# Side-chain swaps in a minibinder against curlin

The target is curlin from Halomonas: MKTLMALGCIAFATGVSMTPTADAGDLHLESEFGQVSPSFVVNNLARTDQDGISHEANIFQSGQGQEALIVQRGYYNLAEIDQVGQQHDAAVLQAGGYLEASIAQSGYGHGATIEQRGVGKQASIVQSGVHGSASIMQVGSTRRAPVEVIQHSRGQAAIQVIQH

The starting minibinder is: SEKLLVKDEDGNYLFEIEVDKKGNPTITLFDYDDKDDLFFLIKADNDEEKGILELKVKVKDKNGKIIKEVTLLIKKHN

Structure prediction before any mutation:
């Protein structure tokens, strides 16, 4: 049985209860990937997994069918996911320090991923319309220029940004 | 796939855009540990009904001034 904390939210689309001290892989989490408890009508899922020092994770979901995941390792990382509408998927993966990530999705059926490694990086994805897919991957070890992706889509579209 | 490579006025790479066969772009950013004063803004406006993706890549300085900008119209094919 894993120690996942912050069992994900129920279909009521609200923020996730989180502990700011993320030595918990325990957290926050009583559910690891899938909700531990079965969900017959739960349409929104939110999960955070924090390990290290002074991370901040905020998830806001309004609507149905949305999934959000924030994973933070290291120190002083900030992540925010804001989903409005339906069927959005978002993930923020941070490993390092002083990392900032923001995903905002509105409309229908968007997917977004931000992955950050190293120190001192900022990334933002904003999606509107329908069926957009966007990813930012910041993989270098040192500070880099901030990156923002703004995607408006009326149909299937994917964009990937890579920063070394 | 086609690649577009964009450089600053000194010949240093700023970014590269590669478009795959489906019309989906990958943007690779090159920045240097110099000033902490650049920002990369990527705007994508896709209309699948018309089969057109408008992609803009902008590089801004610390004051928000655009120092380089590229706009591509990418036509998707079946």
């Amino acid at each position: 049985m894993k120690t996942l904390m912050a069992l994900g939210c129920i279909a009521f689309a609200t923020g996730v209860s989180m502990t700011p001290t993320a030595d918990a892989g325990d957290l926050h989490l009583e559910s690891e990937f899938g909700q531990v408890s079965p969900s017959f009508v739960v349409n929104n899922l939110a999960r955070t997994d924090q390990d290290g020092i002074s991370h901040e994770a905020n998830i806001f979901q309004s609507g149905q069918g949305q999934e959000a995941l924030i994973v933070q390792r290291g120190y002083y990382n900030l992540a925010e996911i804001d989903q409005v509408g339906q069927q959005h998927d978002a993930a923020v993966l941070q490993a390092g320090g002083y990392l900032e990530a923001s995903i905002a999705q509105s409309g229908y059926g968007h997917g977004a991923t931000i992955e950050q490694r190293g120190v001192g990086k900022q990334a933002s994805i904003v999606q509107s319309g329908v069926h957009g897919s966007a990813s930012i991957m910041q993989v270098g070890s040192t500070r880099r220029a901030p990156v923002e992706v703004i995607q408006h889509s009326r149909g299937q579209a994917a964009i990937q940004v890579i920063q070394h | 796939s086609e690649k577009l490579l964009v450089k600053d006025e000194d010949g240093n790479y700023l970014f590269e855009i590669e478009v795959d066969k489906k019309g989906n772009p990958t943007i690779t950013l090159f920045d240097y540990d110099d000033k902490d004063d650049l920002f990369f803004l990527i705007k994508a406006d896709n209309d699948e009904e018309k089969g057109i993706l408008e992609l803009k890549v902008k590089v801004k300085d610390k004051n928000g001034k655009i120092i380089k900008e590229v706009t591509l119209l990418i036509k998707k094919h079946n």

All structures and binding effects described here come from computation, not from measurement.

## Asp31 to Glu, Leu55 to Gln

The binder takes glutamate in place of Asp31 and glutamine in place of Leu55. Asp31, in a loop, forms a salt bridge with target Arg144 and hydrogen-bonds to the target's Ala145 backbone; Leu55 grazes target Ile159. This mutant is a far poorer predicted binder. Glu31 reaches target Gln163 but loses the salt bridge, Gln55 makes no lasting contact, and the binder shifts. Either swap could be responsible.

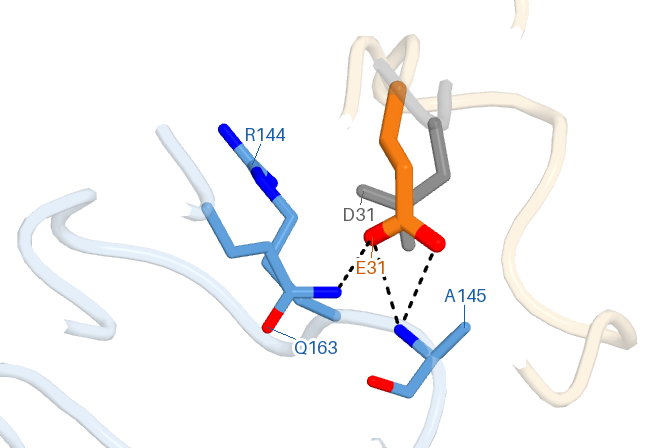
Glu31 replacing Asp31 near target Arg144, Ala145 and Gln163, with the old side chain gray, the new one orange and target residues blue. In every panel, a dashed line is a polar contact in that particular model; the description keeps to bonds found in a majority of the models.

## Asp33 to Glu, Phe40 to Leu

Glutamate goes in place of binder Asp33, which bonds to target Thr142 and Arg144, and leucine in place of Phe40, a strand residue lying against target Ala145 and Val147. The pair is predicted to be damaging. Glu33 forms neither bond, and Leu40 keeps its backbone pairing but misses Ala145, perhaps covering this nonpolar patch less well than a ring.

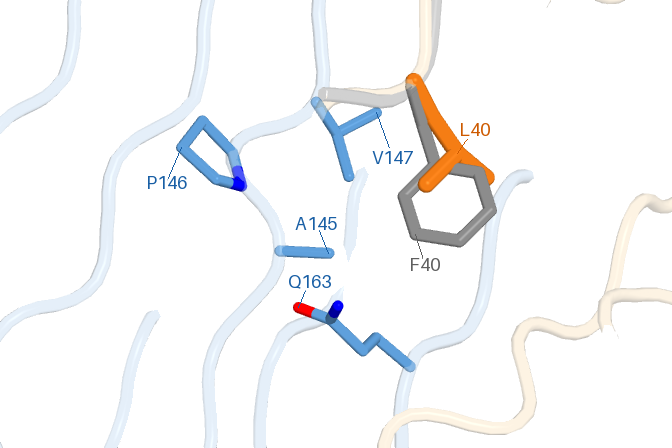
Leu40 replacing Phe40 near target Ala145, Pro146 and Val147.

## Asp31 to Trp

Tryptophan in place of binder Asp31, the partner of target Arg144 and Ala145, is predicted to be severely damaging. The ring rests on Arg144 without the former polar bonds, and neighboring Asp33 loses its own. A bulky, uncharged group probably disturbs this loop.

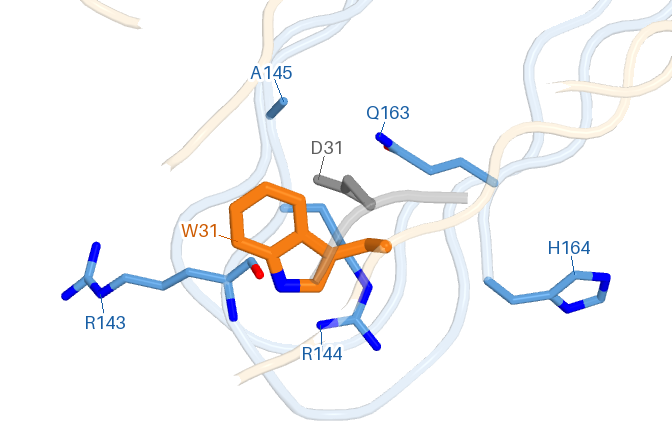
Trp31 replacing Asp31 near target Arg144, Ala145 and Gln163.

## Asp45 to Thr, Asn46 to Met

Threonine goes in place of binder Asp45, which brushes target His152, and methionine in place of Asn46, which bonds to target His152 through Gly155 and touches Ala157. The result is a much poorer predicted binder. Thr45 packs against His152, but Met46 retains only its His152 backbone pairing and Ser153 contact. This end of the paired strands may be loosening.

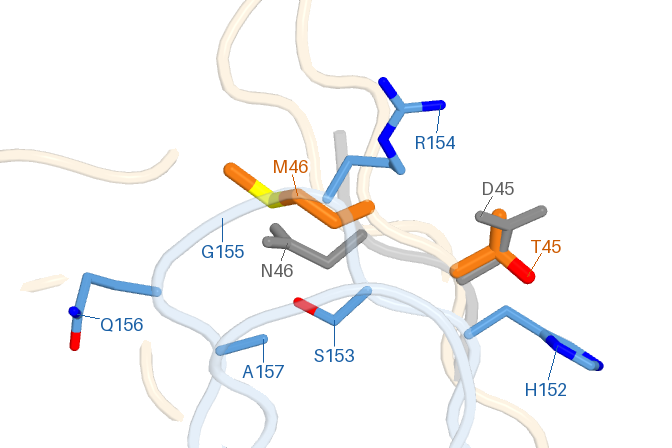
Met46 and Thr45 replacing Asn46 and Asp45 beside target His152 through Ala157.

## Leu29 to His, Asp33 to Ser

This mutant has histidine in place of Leu29, a strand residue touching target Val147, Val161 and Gln163, and serine in place of Asp33, the partner of target Thr142 and Arg144. It is a poorer predicted binder. Ser33 loses contact, while His29 hydrogen-bonds to Gln163 but leaves both valines, which likely prefer a nonpolar neighbor.

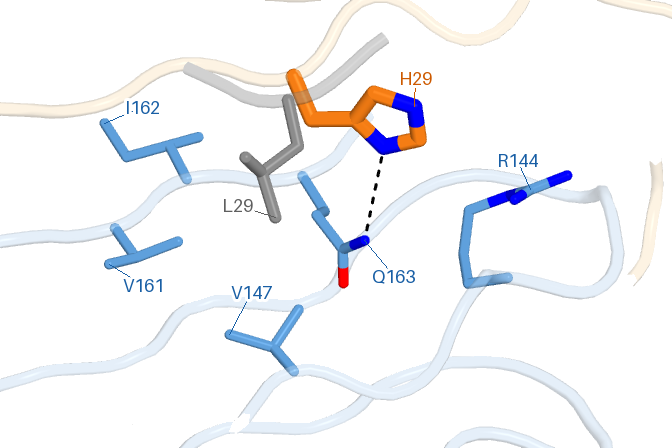
His29 replacing Leu29 near target Val147, Val161 and Gln163.

## Leu38 to Glu, Phe40 to Leu

The binder receives glutamate in place of Leu38, which skims target Ala145 and Pro146, and leucine in place of Phe40, which covers target Ala145 and Val147. Together they are predicted to be damaging. Glu38 stays peripheral, Leu40 keeps only backbone bonds, and binder Asp33 loses its contacts. Losing the ring is a plausible cause, though not isolated here.

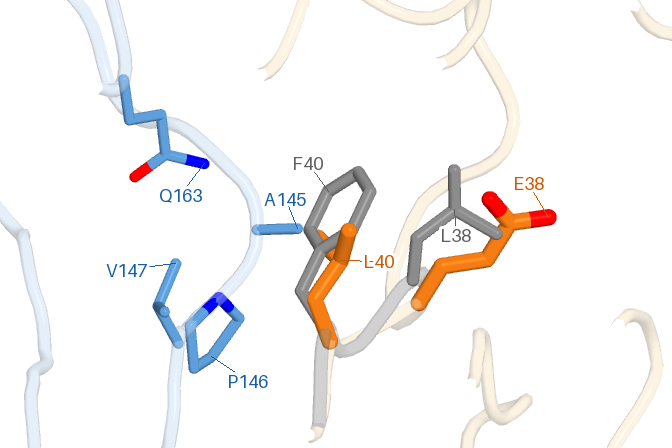
Leu40 and Glu38 replacing Phe40 and Leu38 near target Ala145, Pro146 and Val147.

## Phe40 to Tyr

Tyrosine in place of binder Phe40, against target Ala145 and Val147, is predicted to be advantageous, and this mutant becomes the baseline. Tyr40 preserves the ring's packing and the backbone bonds to target Pro146 and Glu148. These unchanged contacts do not explain the gain.

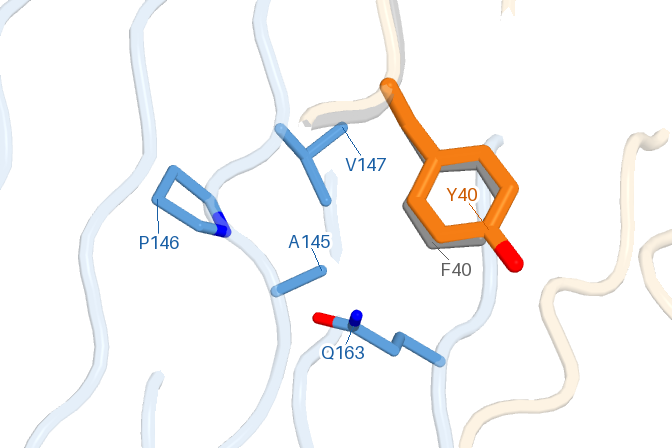
Tyr40 replacing Phe40 near target Ala145, Pro146 and Val147, with the old binder overlaid on the new pose.

## Glu2 to Leu, Lys3 to Ala

Leucine goes in place of Glu2 and alanine in place of Lys3, both in the binder's first strand and without lasting target contacts. The swaps are predicted to be tolerated but are not kept. The new residues also stay off the interface, which probably explains their neutrality.

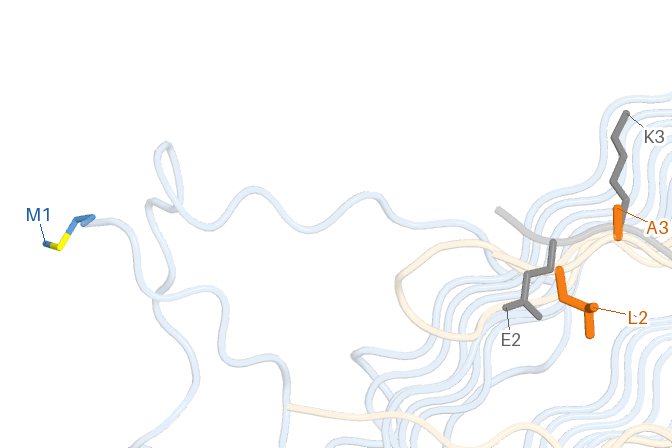
Leu2 and Ala3 replacing Glu2 and Lys3, with target Met1 drawn.

## Lys43 to Thr, Lys60 to Tyr

Threonine goes in place of binder Lys43, which lies against target Ile150, and tyrosine in place of Lys60, which has no steady target partner. This mutant is neither a better nor a poorer predicted binder, so the baseline stands. Thr43 only brushes Ile150 and Tyr60 makes no contact, suggesting that lysine's packing matters little.

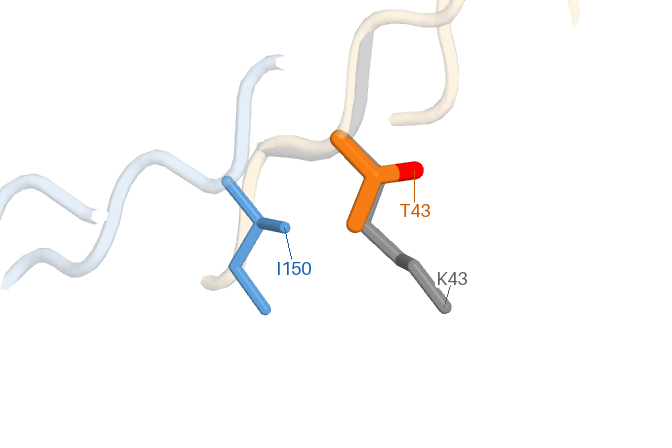
Thr43 replacing Lys43 beside target Ile150.

## Ile42 to Val, Glu69 to Asp

The binder takes valine in place of Ile42, which touches target Val149 and Val161, and aspartate in place of Glu69, away from the interface. A poorer predicted binder results. Asp69 remains out of contact; Val42 keeps its backbone pairing but, one carbon smaller, misses Val161. That nonpolar gap is the likelier cause.

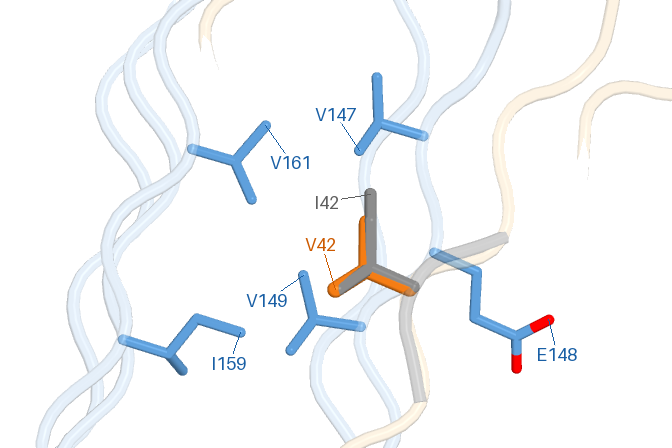
Val42 replacing Ile42 near target Val149 and Val161.

## Tyr40 to Leu

Leucine in place of binder Tyr40, which covers target Ala145 and Val147, is predicted to be highly damaging. Leu40 misses Ala145, and binder Asp31 and Asp33 lose polar bonds to the target. This single swap suggests that the ring both covers the patch and steadies the adjacent loop.

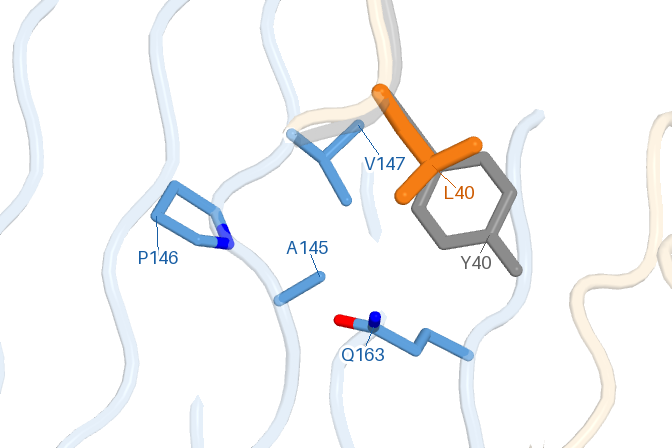
Leu40 replacing Tyr40 near target Ala145, Pro146 and Val147.

## Asp31 to Pro

Proline goes in place of binder Asp31, which now touches target Arg144 and hydrogen-bonds to Ala145 and Gln163. The mutant is a poorer predicted binder. Pro31 rests on target His164, and binder Leu29 gains a backbone bond to that residue, apparently too little here to offset the lost bonds.

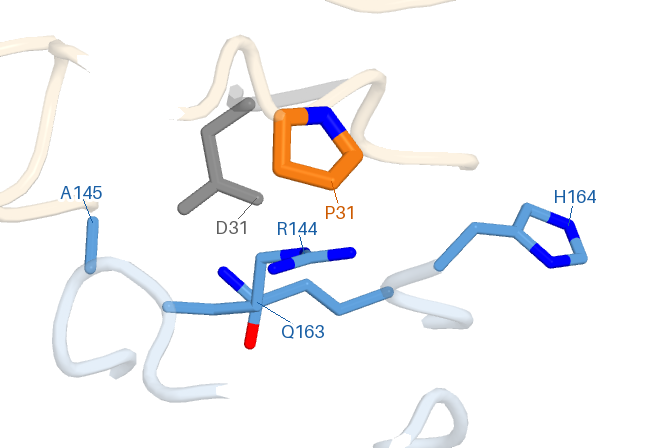
Pro31 replacing Asp31 near target Arg144, Ala145, Gln163 and His164.

## Asp33 to Gln

Glutamine in place of binder Asp33, which bonds to target Thr142 and Arg144, is predicted to be tolerated, leaving the baseline unchanged. Gln33 has no steady contact. Those bonds thus seem dispensable here, which cautions against blaming earlier losses on position 33.

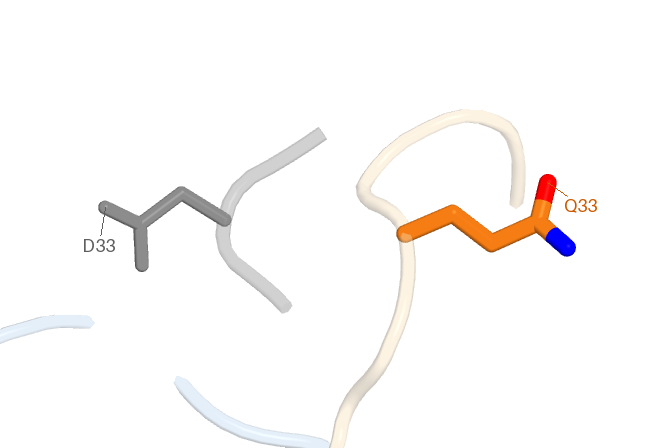
Gln33 replacing Asp33, with the old binder overlaid on the new pose and no target residue close enough to draw.

## Asp31 to Pro, Lys43 to Thr

This mutant combines proline in place of Asp31, which contacts target Arg144, Ala145 and Gln163, with threonine in place of Lys43, beside target Ile150. It is a better predicted binder, and both swaps enter the baseline. Pro31 and binder Leu29 again engage target His164, Thr43 packs against Ile150, and binder Asp33 loses its salt bridge. Threonine suits strands, but the contacts leave unclear why it helps alongside a proline that is unfavorable alone.

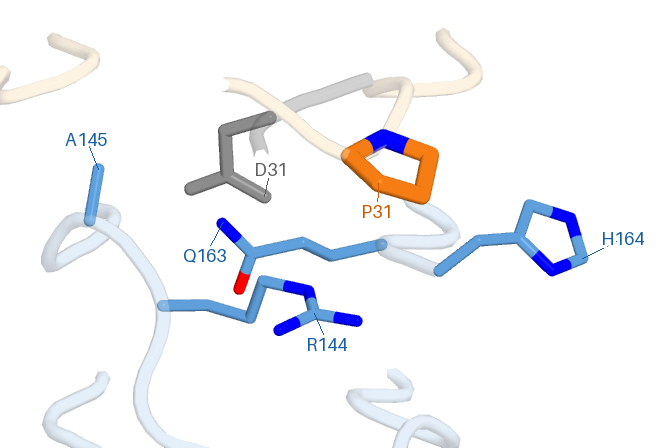
Pro31 replacing Asp31 near target Arg144, Ala145, Gln163 and His164.

## Tyr40 to Leu, Glu48 to Thr

Leucine goes in place of binder Tyr40, over target Ala145 and Val147, and threonine in place of Glu48, a loop residue contacting target Arg154 and Gly155. The combination is predicted to be severely damaging. No reliable binding arrangement emerges, so new contacts cannot be read. Leucine's earlier effect makes it a suspect, though Thr48 may contribute.

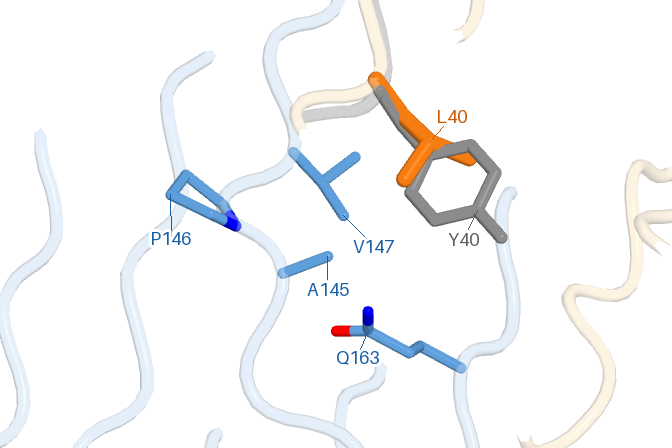
Leu40 replacing Tyr40 near target Ala145, Pro146 and Val147.

## Tyr32 to Thr, Asn46 to Tyr

The binder takes threonine in place of Tyr32, a loop residue without steady contacts, and tyrosine in place of Asn46, which bonds to target His152 through Gly155. The pair is predicted to be advantageous and joins the baseline. Thr32 stays off the interface. Tyr46 gives up the hydrogen bond to target Ser153 but, unlike methionine, keeps both backbone pairings and spreads over target Gly155, Gln156 and Ala157. A flat ring may suit this turn, although neither swap is tested alone.

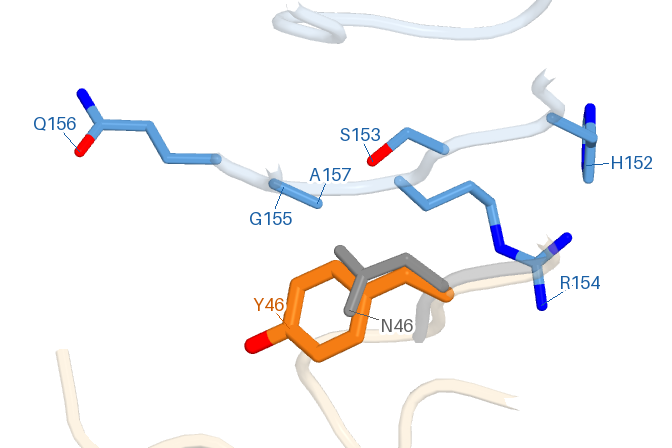
Tyr46 replacing Asn46 beside target His152 through Ala157.

## Pro25 to Leu, Tyr46 to Asn

Leucine goes in place of binder Pro25, which touches target Ile159 and pairs with Gln160, and asparagine in place of Tyr46, which covers the target's Gly155 to Ala157 turn. This is a poorer predicted binder. Leu25 adds a backbone bond to target Ala158 and Asn46 regains target Ser153, but the binder shifts and its Asn24 and Thr26 lose contacts. Either the lost ring or the lost proline rigidity could be responsible.

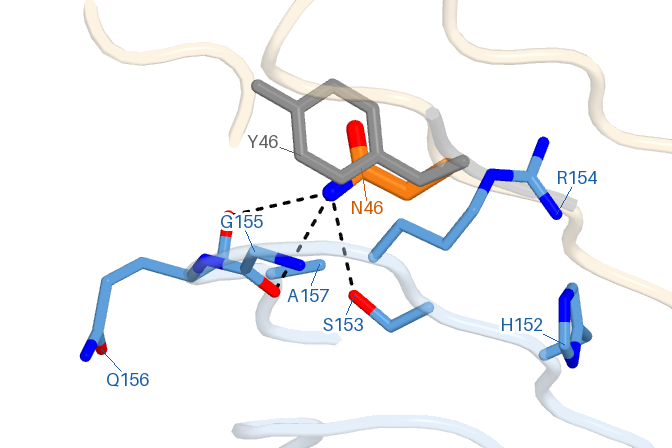
Asn46 replacing Tyr46 beside target His152 through Ala157, with the old binder overlaid on the new pose.

## What the predictions favor

The best design carries Pro31, Thr32, Tyr40, Thr43 and Tyr46, and is a far better predicted binder than the start, with a confidently modelled interface: SEKLLVKDEDGNYLFEIEVDKKGNPTITLFPTDDKDDLFYLITADYDEEKGILELKVKVKDKNGKIIKEVTLLIKKHN

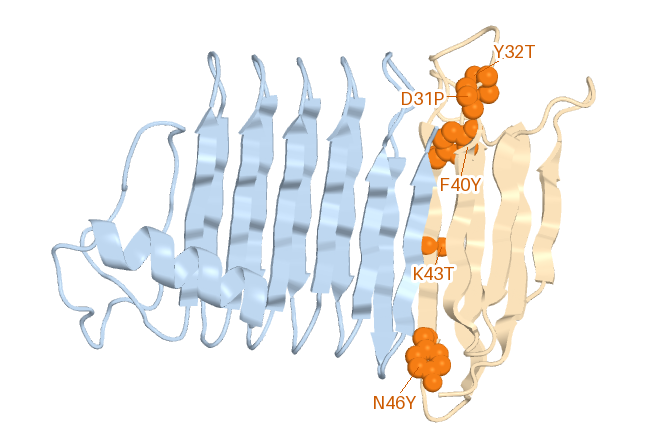
The final complex, with the target pale blue, the binder pale orange and the changed side chains as orange spheres.

The predictions favor two binder strands pairing backbone to backbone with the target: positions 25 to 29 along target Gln160 to His164, and positions 40 to 48 along target Pro146 to Arg154. Nonpolar binder side chains, Ile27, Leu29 and Ile42, cover target Val147, Val149, Ile159 and Val161. Position 40 favors an aromatic ring, tyrosine above phenylalanine. Tyrosine also appears to suit position 46, beside the salt bridge from binder Asp47 to target Arg154.

Binder positions 2, 3 and 60 seem permissive, and position 33 accepts glutamine. Proline at 31 is favored only together with Thr43. The predictions argue against leucine at 40 and tryptophan at 31 and, less firmly because those swaps come in pairs, against a polar residue at 29, a smaller one at 42 or methionine at 46.